Interface substitutions in a minibinder against a serine/threonine-protein phosphatase

A tyrosine marked one end of the binding site on the target, a serine/threonine-protein phosphatase. It began a helical stretch of acidic and hydrophobic residues, which lay beside a largely nonpolar strand.

Target sequence: MAQGVEIDKSKTITTDDGNKDLDKQIEQLQKGKCIAESQAKVLCRKVIEVLMEESNVQRINPPVIVCGDIHGQFYDLLELFKVGGEIPNFNYLFMGDLVNRGYHSAETFLYLLALKLRYPDRITLIRGNHESRQITQVQGLYDECIKKFGNVNIWRYCTEVFDNLPLSALIGDRLFCVHGGLSPSVNTLDQIRVIDRKQEVVLFFFWSL

Starting sequence of the 66-residue minibinder: MTKDEKNEKFAKEFGEKLAERLKKRTEERGGSKEELAQILESLIVAFPRTSDEGEIVAKPMFTPEN

Computed backbone of the complex, before any changes:
């Protein structure tokens, strides 16, 4: 496959074909139809690669719409985008607690992951206390996966993504955002005090509901 | 219109339109006014933006009122 050898362009798959497949997955999820297990596996793996390059304190340029607990309320999320504007035209920060309690956690999380992979600079996802193996086994996503897919493979792929989510965000070098209910290893008051005596930092604390 | 005026108009219209749409959804499923307020508060926390003077403005989009 050196220079000059070209498969007929009408038959050639390019990098644009990868985005085309992802765009179809996004459209399917928007219609309330979850993607196939094999697609979810690939999506989660690719998102982890993106997340591994992100900081535990992810810097975001305003303006940005800051969203709180979605908890599997997929159709309310869709209404939010219809009114607030679609990614990539608008910048969004999701403050965790995307899954559990509501009935569409798989659709919610996979949809946000698809948008993250497609437009990595236009959406930031930080980890809440519900993005864990323990809480998802008690409060929704695990049981939802069994009910909807007959197995827990999508749950397993999602939990690997959880482990790679950034922990916090800093908006405009001034607003430090961390999800309330983060693990005890995050000593938020002391960490917050250290972060910025030299910048005015307004803290958004979101406790779990 | 200035950047501050554009941003404030956006925030107001966004909040009003979202509340109206979710009110219809909540009423369609027999939900209460209190359920609607909880949904709105959980979905949208804030709209951080830079003022005309370069300051960061981040007041809440929705207030917790009945």
């Amino acid at each position: 496959m050196a220079q000059g050898v070209e498969i007929d362009k009408s038959k050639t798959i390019t990098t644009d074909d990868g985005n085309k497949d992802l765009d179809k997955q996004i459209e399917q999820l928007q219609k309330g139809k979850c993607i196939a297990e094999s697609q979810a596996k690939v999506l989660c793996r690719k998102v982890i690669e993106v997340l591994m390059e992100e900081s535990n304190v992810q810097r975001i340029n305003p303006p940005v719409i800051v969203c709180g607990d979605i908890h599997g309320q997929f159709y309310d999320l869709l209404e939010l985008f219809k009114v607030g504007g679609e990614i990539p035209n608008f910048n969004y920060l999701f403050m965790g607690d995307l899954v559990n309690r509501g009935y569409h956690s798989a659709e919610t999380f996979l949809y946000l992951l698809a948008l993250k992979l497609r437009y990595p600079d236009r959406i930031t996802l930080i980890r809440g206390n519900h993005e864990s193996r323990q809480i998802t086994q008690v409060q929704g996503l695990y049981d939802e996966c069994i009910k909807k897919f007959g197995n827990v493979n999508i749950w397993r792929y999602c939990t690997e993504v959880f482990d790679n989510l950034p922990l916090s965000a800093l908006i405009g070098d001034r607003l430090f955002c961390v999800h309330g209910g983060l693990s005890p290893s995050v000593n938020t008051l002391d960490q917050i005090r250290v972060i910025d005596r030299k910048q005015e930092v307004v803290l958004f604390f979101f406790w779990s509901l | 219109m200035t950047k501050d005026e554009k941003n404030e108009k956006f925030a107001k219209e966004f909040g009003e339109k979202l509340a109206e749409r979710l009110k219809k959804r909540t009423e369609e499923r027999g939900g209460s006014k209190e359920e609607l307020a909880q949904i709105l508060e959980s979905l949208i926390v804030a709209f951080p933006r830079t003022s005309d003077e370069g300051e960061i403005v981040a007041k809440p989009m929705f207030t917790p009122e009945n």

All structures and effects on binding described here were computed by a predictive model, and none was measured.

In the starting design, which served as the first lead, the binder's first helix ran along the target from Y75 to G84. Binder residues 42 to 48, spanning the end of the second helix, a loop and the first strand, formed backbone hydrogen bonds with target V64, V66, G68 and D69.

The first variant carried A46N, which basically left predicted binding where it was. In the binder's first strand, asparagine kept alanine's backbone hydrogen bond to target V66 but lost its contact with target F204, and binder V45 parted from target F206. The backbone bond may have mattered more than those contacts. The substitution was not kept.

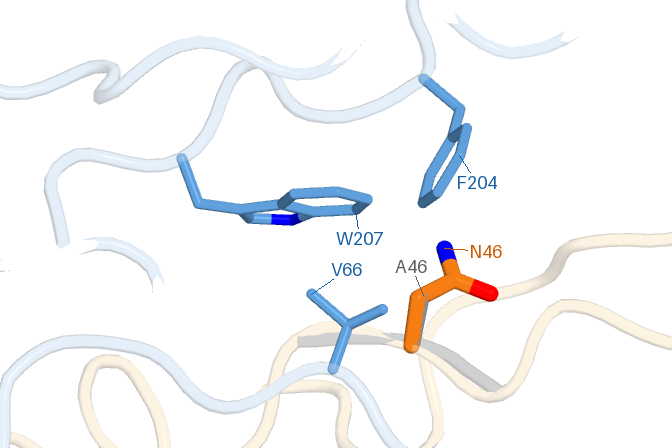
A46N near target V66, F204 and W207, with the old side chain in gray, the new one in orange and target residues in blue. The close-ups each come from a single predicted structure, whose polar contacts are dashed; the text goes by what most predictions agree on, which may be fewer bonds.

The pair K17R and L22Y, in the first helix, was predicted to be a major setback. Binder K17 had rested against target V83, and binder L22 against target D76 and E79. The variant could not be placed reliably on the target. A tyrosine ring may have been too bulky for the leucine's space, but neither substitution was tested alone.

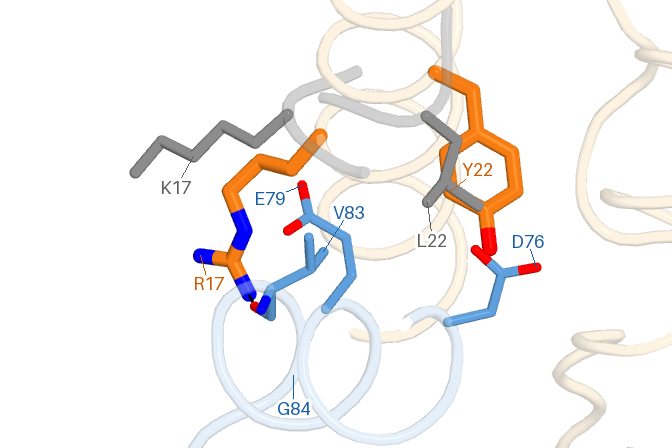
K17R and L22Y with target D76, E79, V83 and G84.

Modeling suggested that, upon combining A46N with A58V, the binder lost much of its affinity. Both alanines, one in the first strand and one in a later loop, had touched target F204, and no dependable binding mode emerged without them. Because A46N alone had been tolerated, the likely cause was the larger, branched valine or its combination with asparagine.

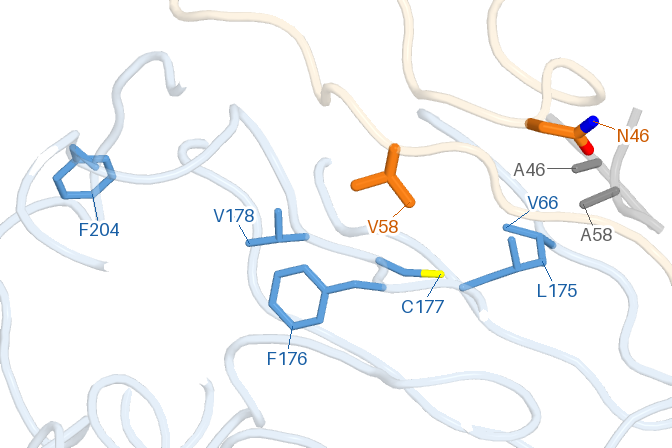
A46N and A58V with target residues including V66, L175 and F204.

Together, A46I and F47Y pushed predicted binding downward. Both strand positions kept their target partners: V66 and F204 for residue 46, and P63, V64 and I65 for residue 47. Nearby, however, binder V45 lost its hydrogen bond and packing with target V66, and a backbone bond to target G68 passed from binder S42 to I44. The larger side chains may have shifted the adjoining backbone.

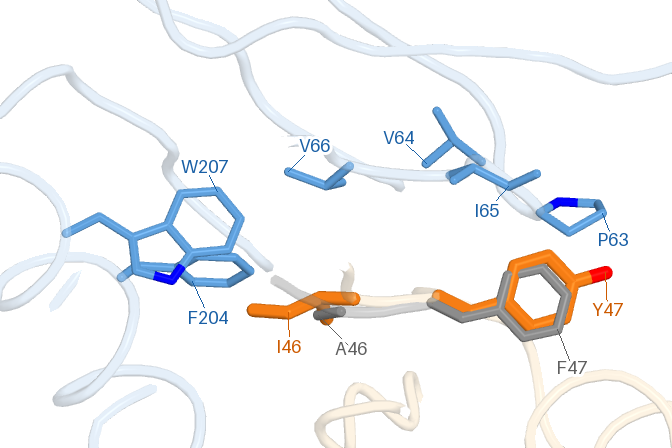
A46I and F47Y with target P63 through V66, F204 and W207.

The combination of V45M and P48M was likely a severe setback, according to the model. Binder V45, in the loop, had hydrogen-bonded to target V66 and touched F206, while binder P48, in the strand, had nestled among target V64, V66, I171 and L175. The variant's position on the target was uncertain. Two long, flexible side chains may have preserved hydrophobicity without holding this segment in shape.

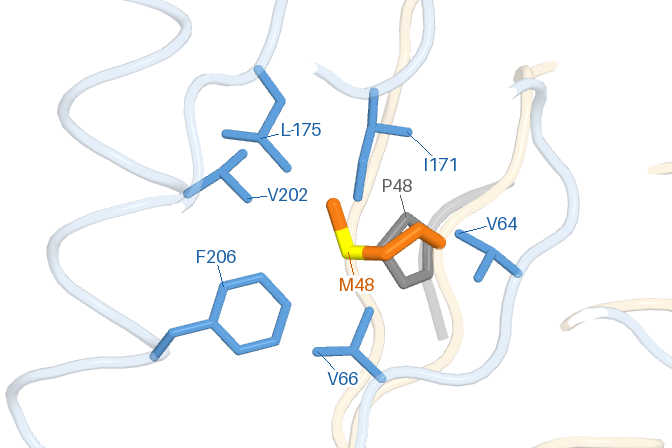
P48M with target residues including V64, V66, I171 and L175.

Modeling suggested that, upon F47W, the binder lost affinity for the target. Tryptophan retained phenylalanine's contacts with target P63 and I65 but not with V64. Binder V45 and A46 also separated from target F206 and F204, and binder L18 from target E79. The wider ring seemed to fit poorly beside the target strand.

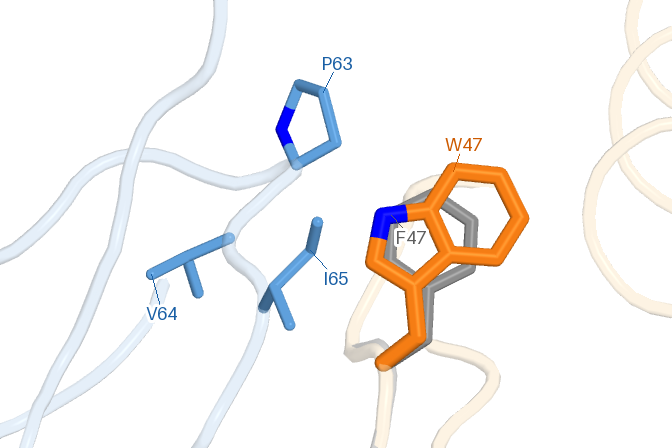
F47W with target P63, V64 and I65.

In the first helix, F14Y with L22Q drove predicted binding sharply downward. Binder F14 had occupied a nonpolar patch formed by target I65, V83 and G84, and binder L22 had lain against target D76 and E79. No trustworthy complex was obtained. Both substitutions added polar groups that could be costly to bury, although their effects could not be separated.

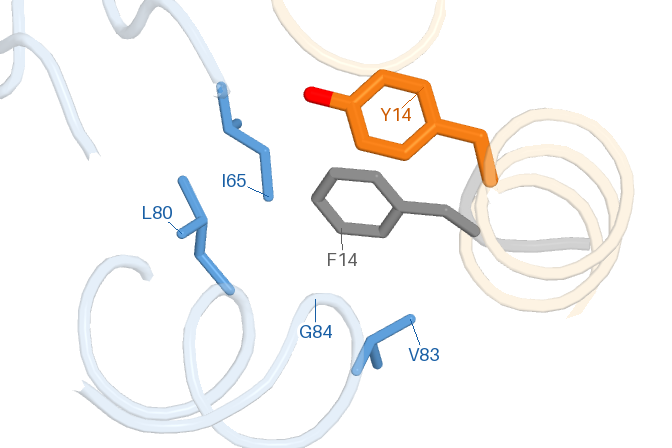
F14Y, with the variant overlaid on the earlier design's pose, beside target I65, L80, V83 and G84.

The pair L43M and P48V was likely an improvement in modeled binding. At the end of the second helix, methionine kept leucine's backbone bond to target G68 and its contacts with I70 and D76, and also reached target L80. In the strand, valine kept proline's bond to target V64 and its contacts with I171 and L175, but not its packing against V64 and V66. Elsewhere, binder S42, A46 and F47 let go of target G68, F204 and V64, respectively. Methionine's reach or valine's preference for strands could have explained the gain. This variant became the current lead.

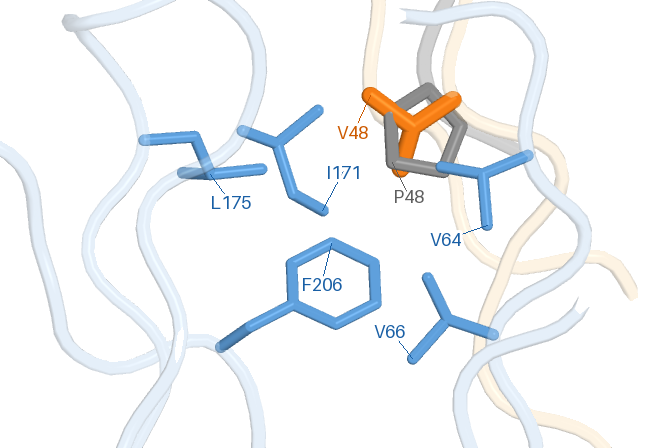
P48V with target V64, V66, I171, L175 and F206.

Modeling suggested that, upon R25D and the reversion M43L, the binder lost a great deal of affinity. In the current lead, R25 of the first helix formed a salt bridge with target D76 and leaned on Y75 and E79, while binder M43 touched target L80. The variant had no well-defined placement. Leucine had already been compatible with the starting complex, so the charge reversal was the more plausible cause.

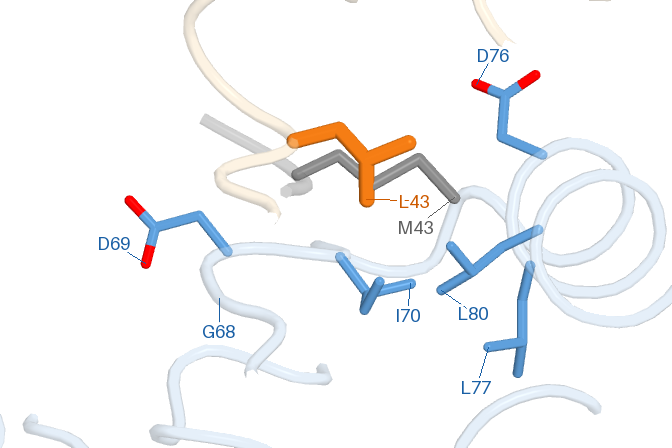
M43L with target residues including G68, I70, D76 and L80.

Introducing F10I and F47H pushed computed binding far downward. Binder F10, in the first helix, had contacted target I65, G84 and F90, whereas isoleucine found no consistent partner. Binder F47 had sat against target P63, whereas histidine only grazed P63, V64 and I65. The loss of either phenyl ring, or both, probably left nonpolar surface poorly covered.

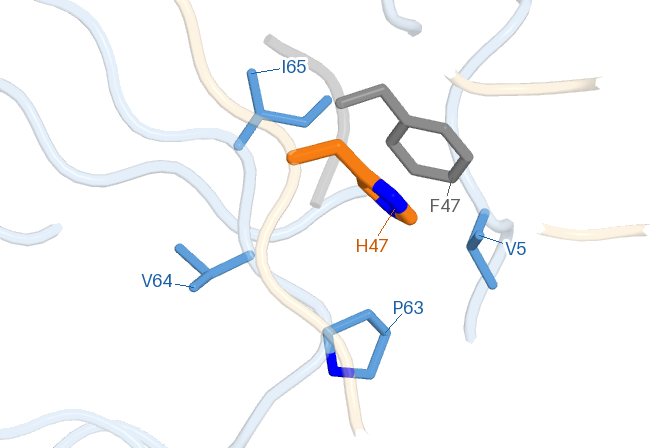
F47H with target V5, P63, V64 and I65.

A46N, now made in the lead containing M43 and V48, was predicted to be a large setback. Asparagine again kept the backbone bond to target V66, but it lost alanine's contact with target F206. Binder F10 also left target G84, while binder V48 gained target V66. These modest changes did not explain the size of the drop, but tolerance of asparagine evidently depended on the surrounding sequence.

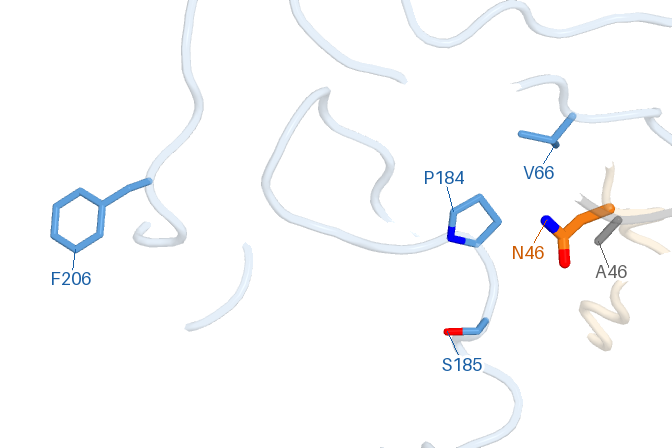
A46N with target V66, P184, S185 and F206.

Modeling suggested that, upon A46L and V48D, the binder's affinity fell steeply. In the first strand, A46 had touched target F206, and V48 had lain against target I171 and L175. The new contacts could not be assigned with confidence. A carboxylate would be expected to suit that hydrophobic patch poorly, and leucine may also have crowded position 46.

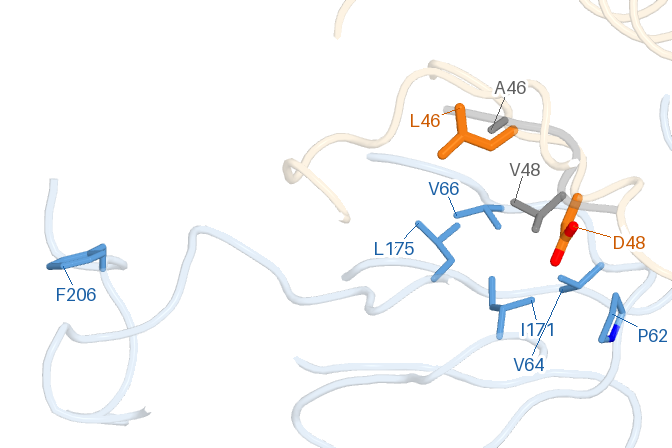
A46L and V48D with target residues including V64, V66, I171, L175 and F206.

On its own, R25D sent predicted binding sharply downward. Arginine's salt bridge to target D76 and its contacts with Y75 and E79 disappeared, leaving a negative charge close to the acidic D76 and E79. Attraction had apparently become repulsion, which could also have accounted for the earlier result with M43L.

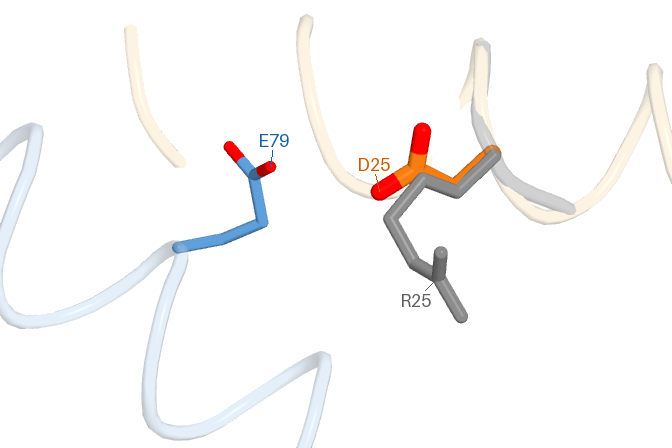
R25D near target E79, with the old binder overlaid on the new pose.

F14M was likely a wash for predicted affinity. In the first helix, methionine preserved phenylalanine's contacts with target I65, V83 and G84, though not with L80, and binder R21 lost touch with target V83. A sizeable nonpolar side chain thus seemed sufficient here, even without a ring. The current lead retained F14.

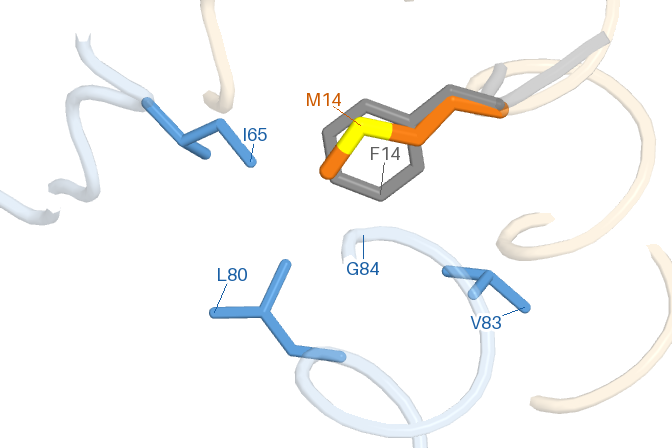
F14M with target I65, L80, V83 and G84.

Modeling suggested that, upon S42D, the binder gained affinity for the target. Aspartate, in the second helix, kept serine's backbone hydrogen bond to target D69, and binder V48 gained packing against target V64. The substitution also placed a negative charge near that of D69, so the local contacts did not explain the improvement. S42D was carried forward.

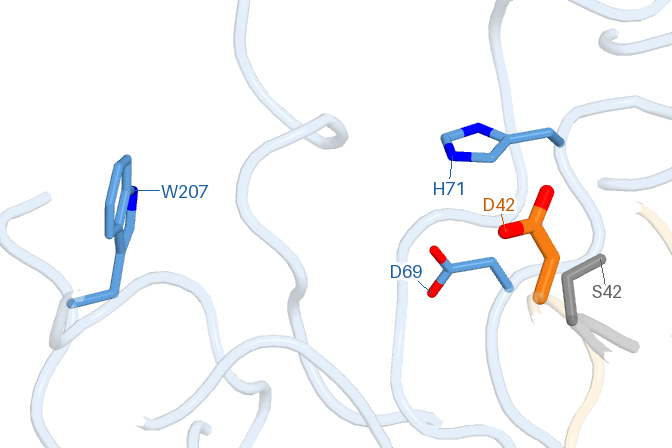
S42D with target D69, H71 and W207.

The best design overall combined S42D, L43M and P48V. It was predicted to bind far better than the starting design, and its interface was modeled with confidence.

Final sequence: MTKDEKNEKFAKEFGEKLAERLKKRTEERGGSKEELAQILEDMIVAFVRTSDEGEIVAKPMFTPEN

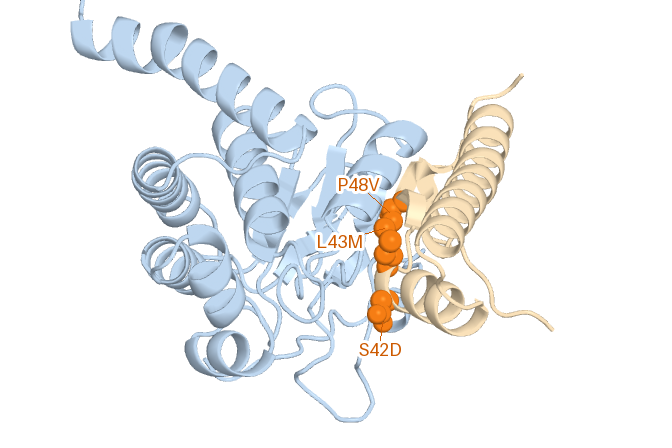
The whole final complex, with the target in pale blue, the binder in pale orange and the side chains changed by S42D, L43M and P48V as orange spheres.

The predictions favored a binder that engaged both the target's helix and its strand. On the binder's first helix, this meant nonpolar side chains at positions 10, 14 and 18 to cover target I65, L80, V83, G84 and F90, with either phenylalanine or methionine at 14. Binder R21 and R25 paired with target E79 and D76, and aspartate at 25 was strongly disfavored.

Along the target strand and the loop after it, the predictions favored backbone hydrogen bonds from binder positions 42, 43, 46 and 48. The preferred side chains were aspartate at 42, a small alanine at 46 and phenylalanine rather than tryptophan at 47. Methionine at 43 and valine at 48 were favored as a pair, the former facing target I70 and L80 and the latter I171 and L175. Asparagine at 46 was best avoided alongside that pair. Added bulk at 22, 46 or 58 and a charge at 48 also appeared unfavorable, although that evidence came only from double substitutions.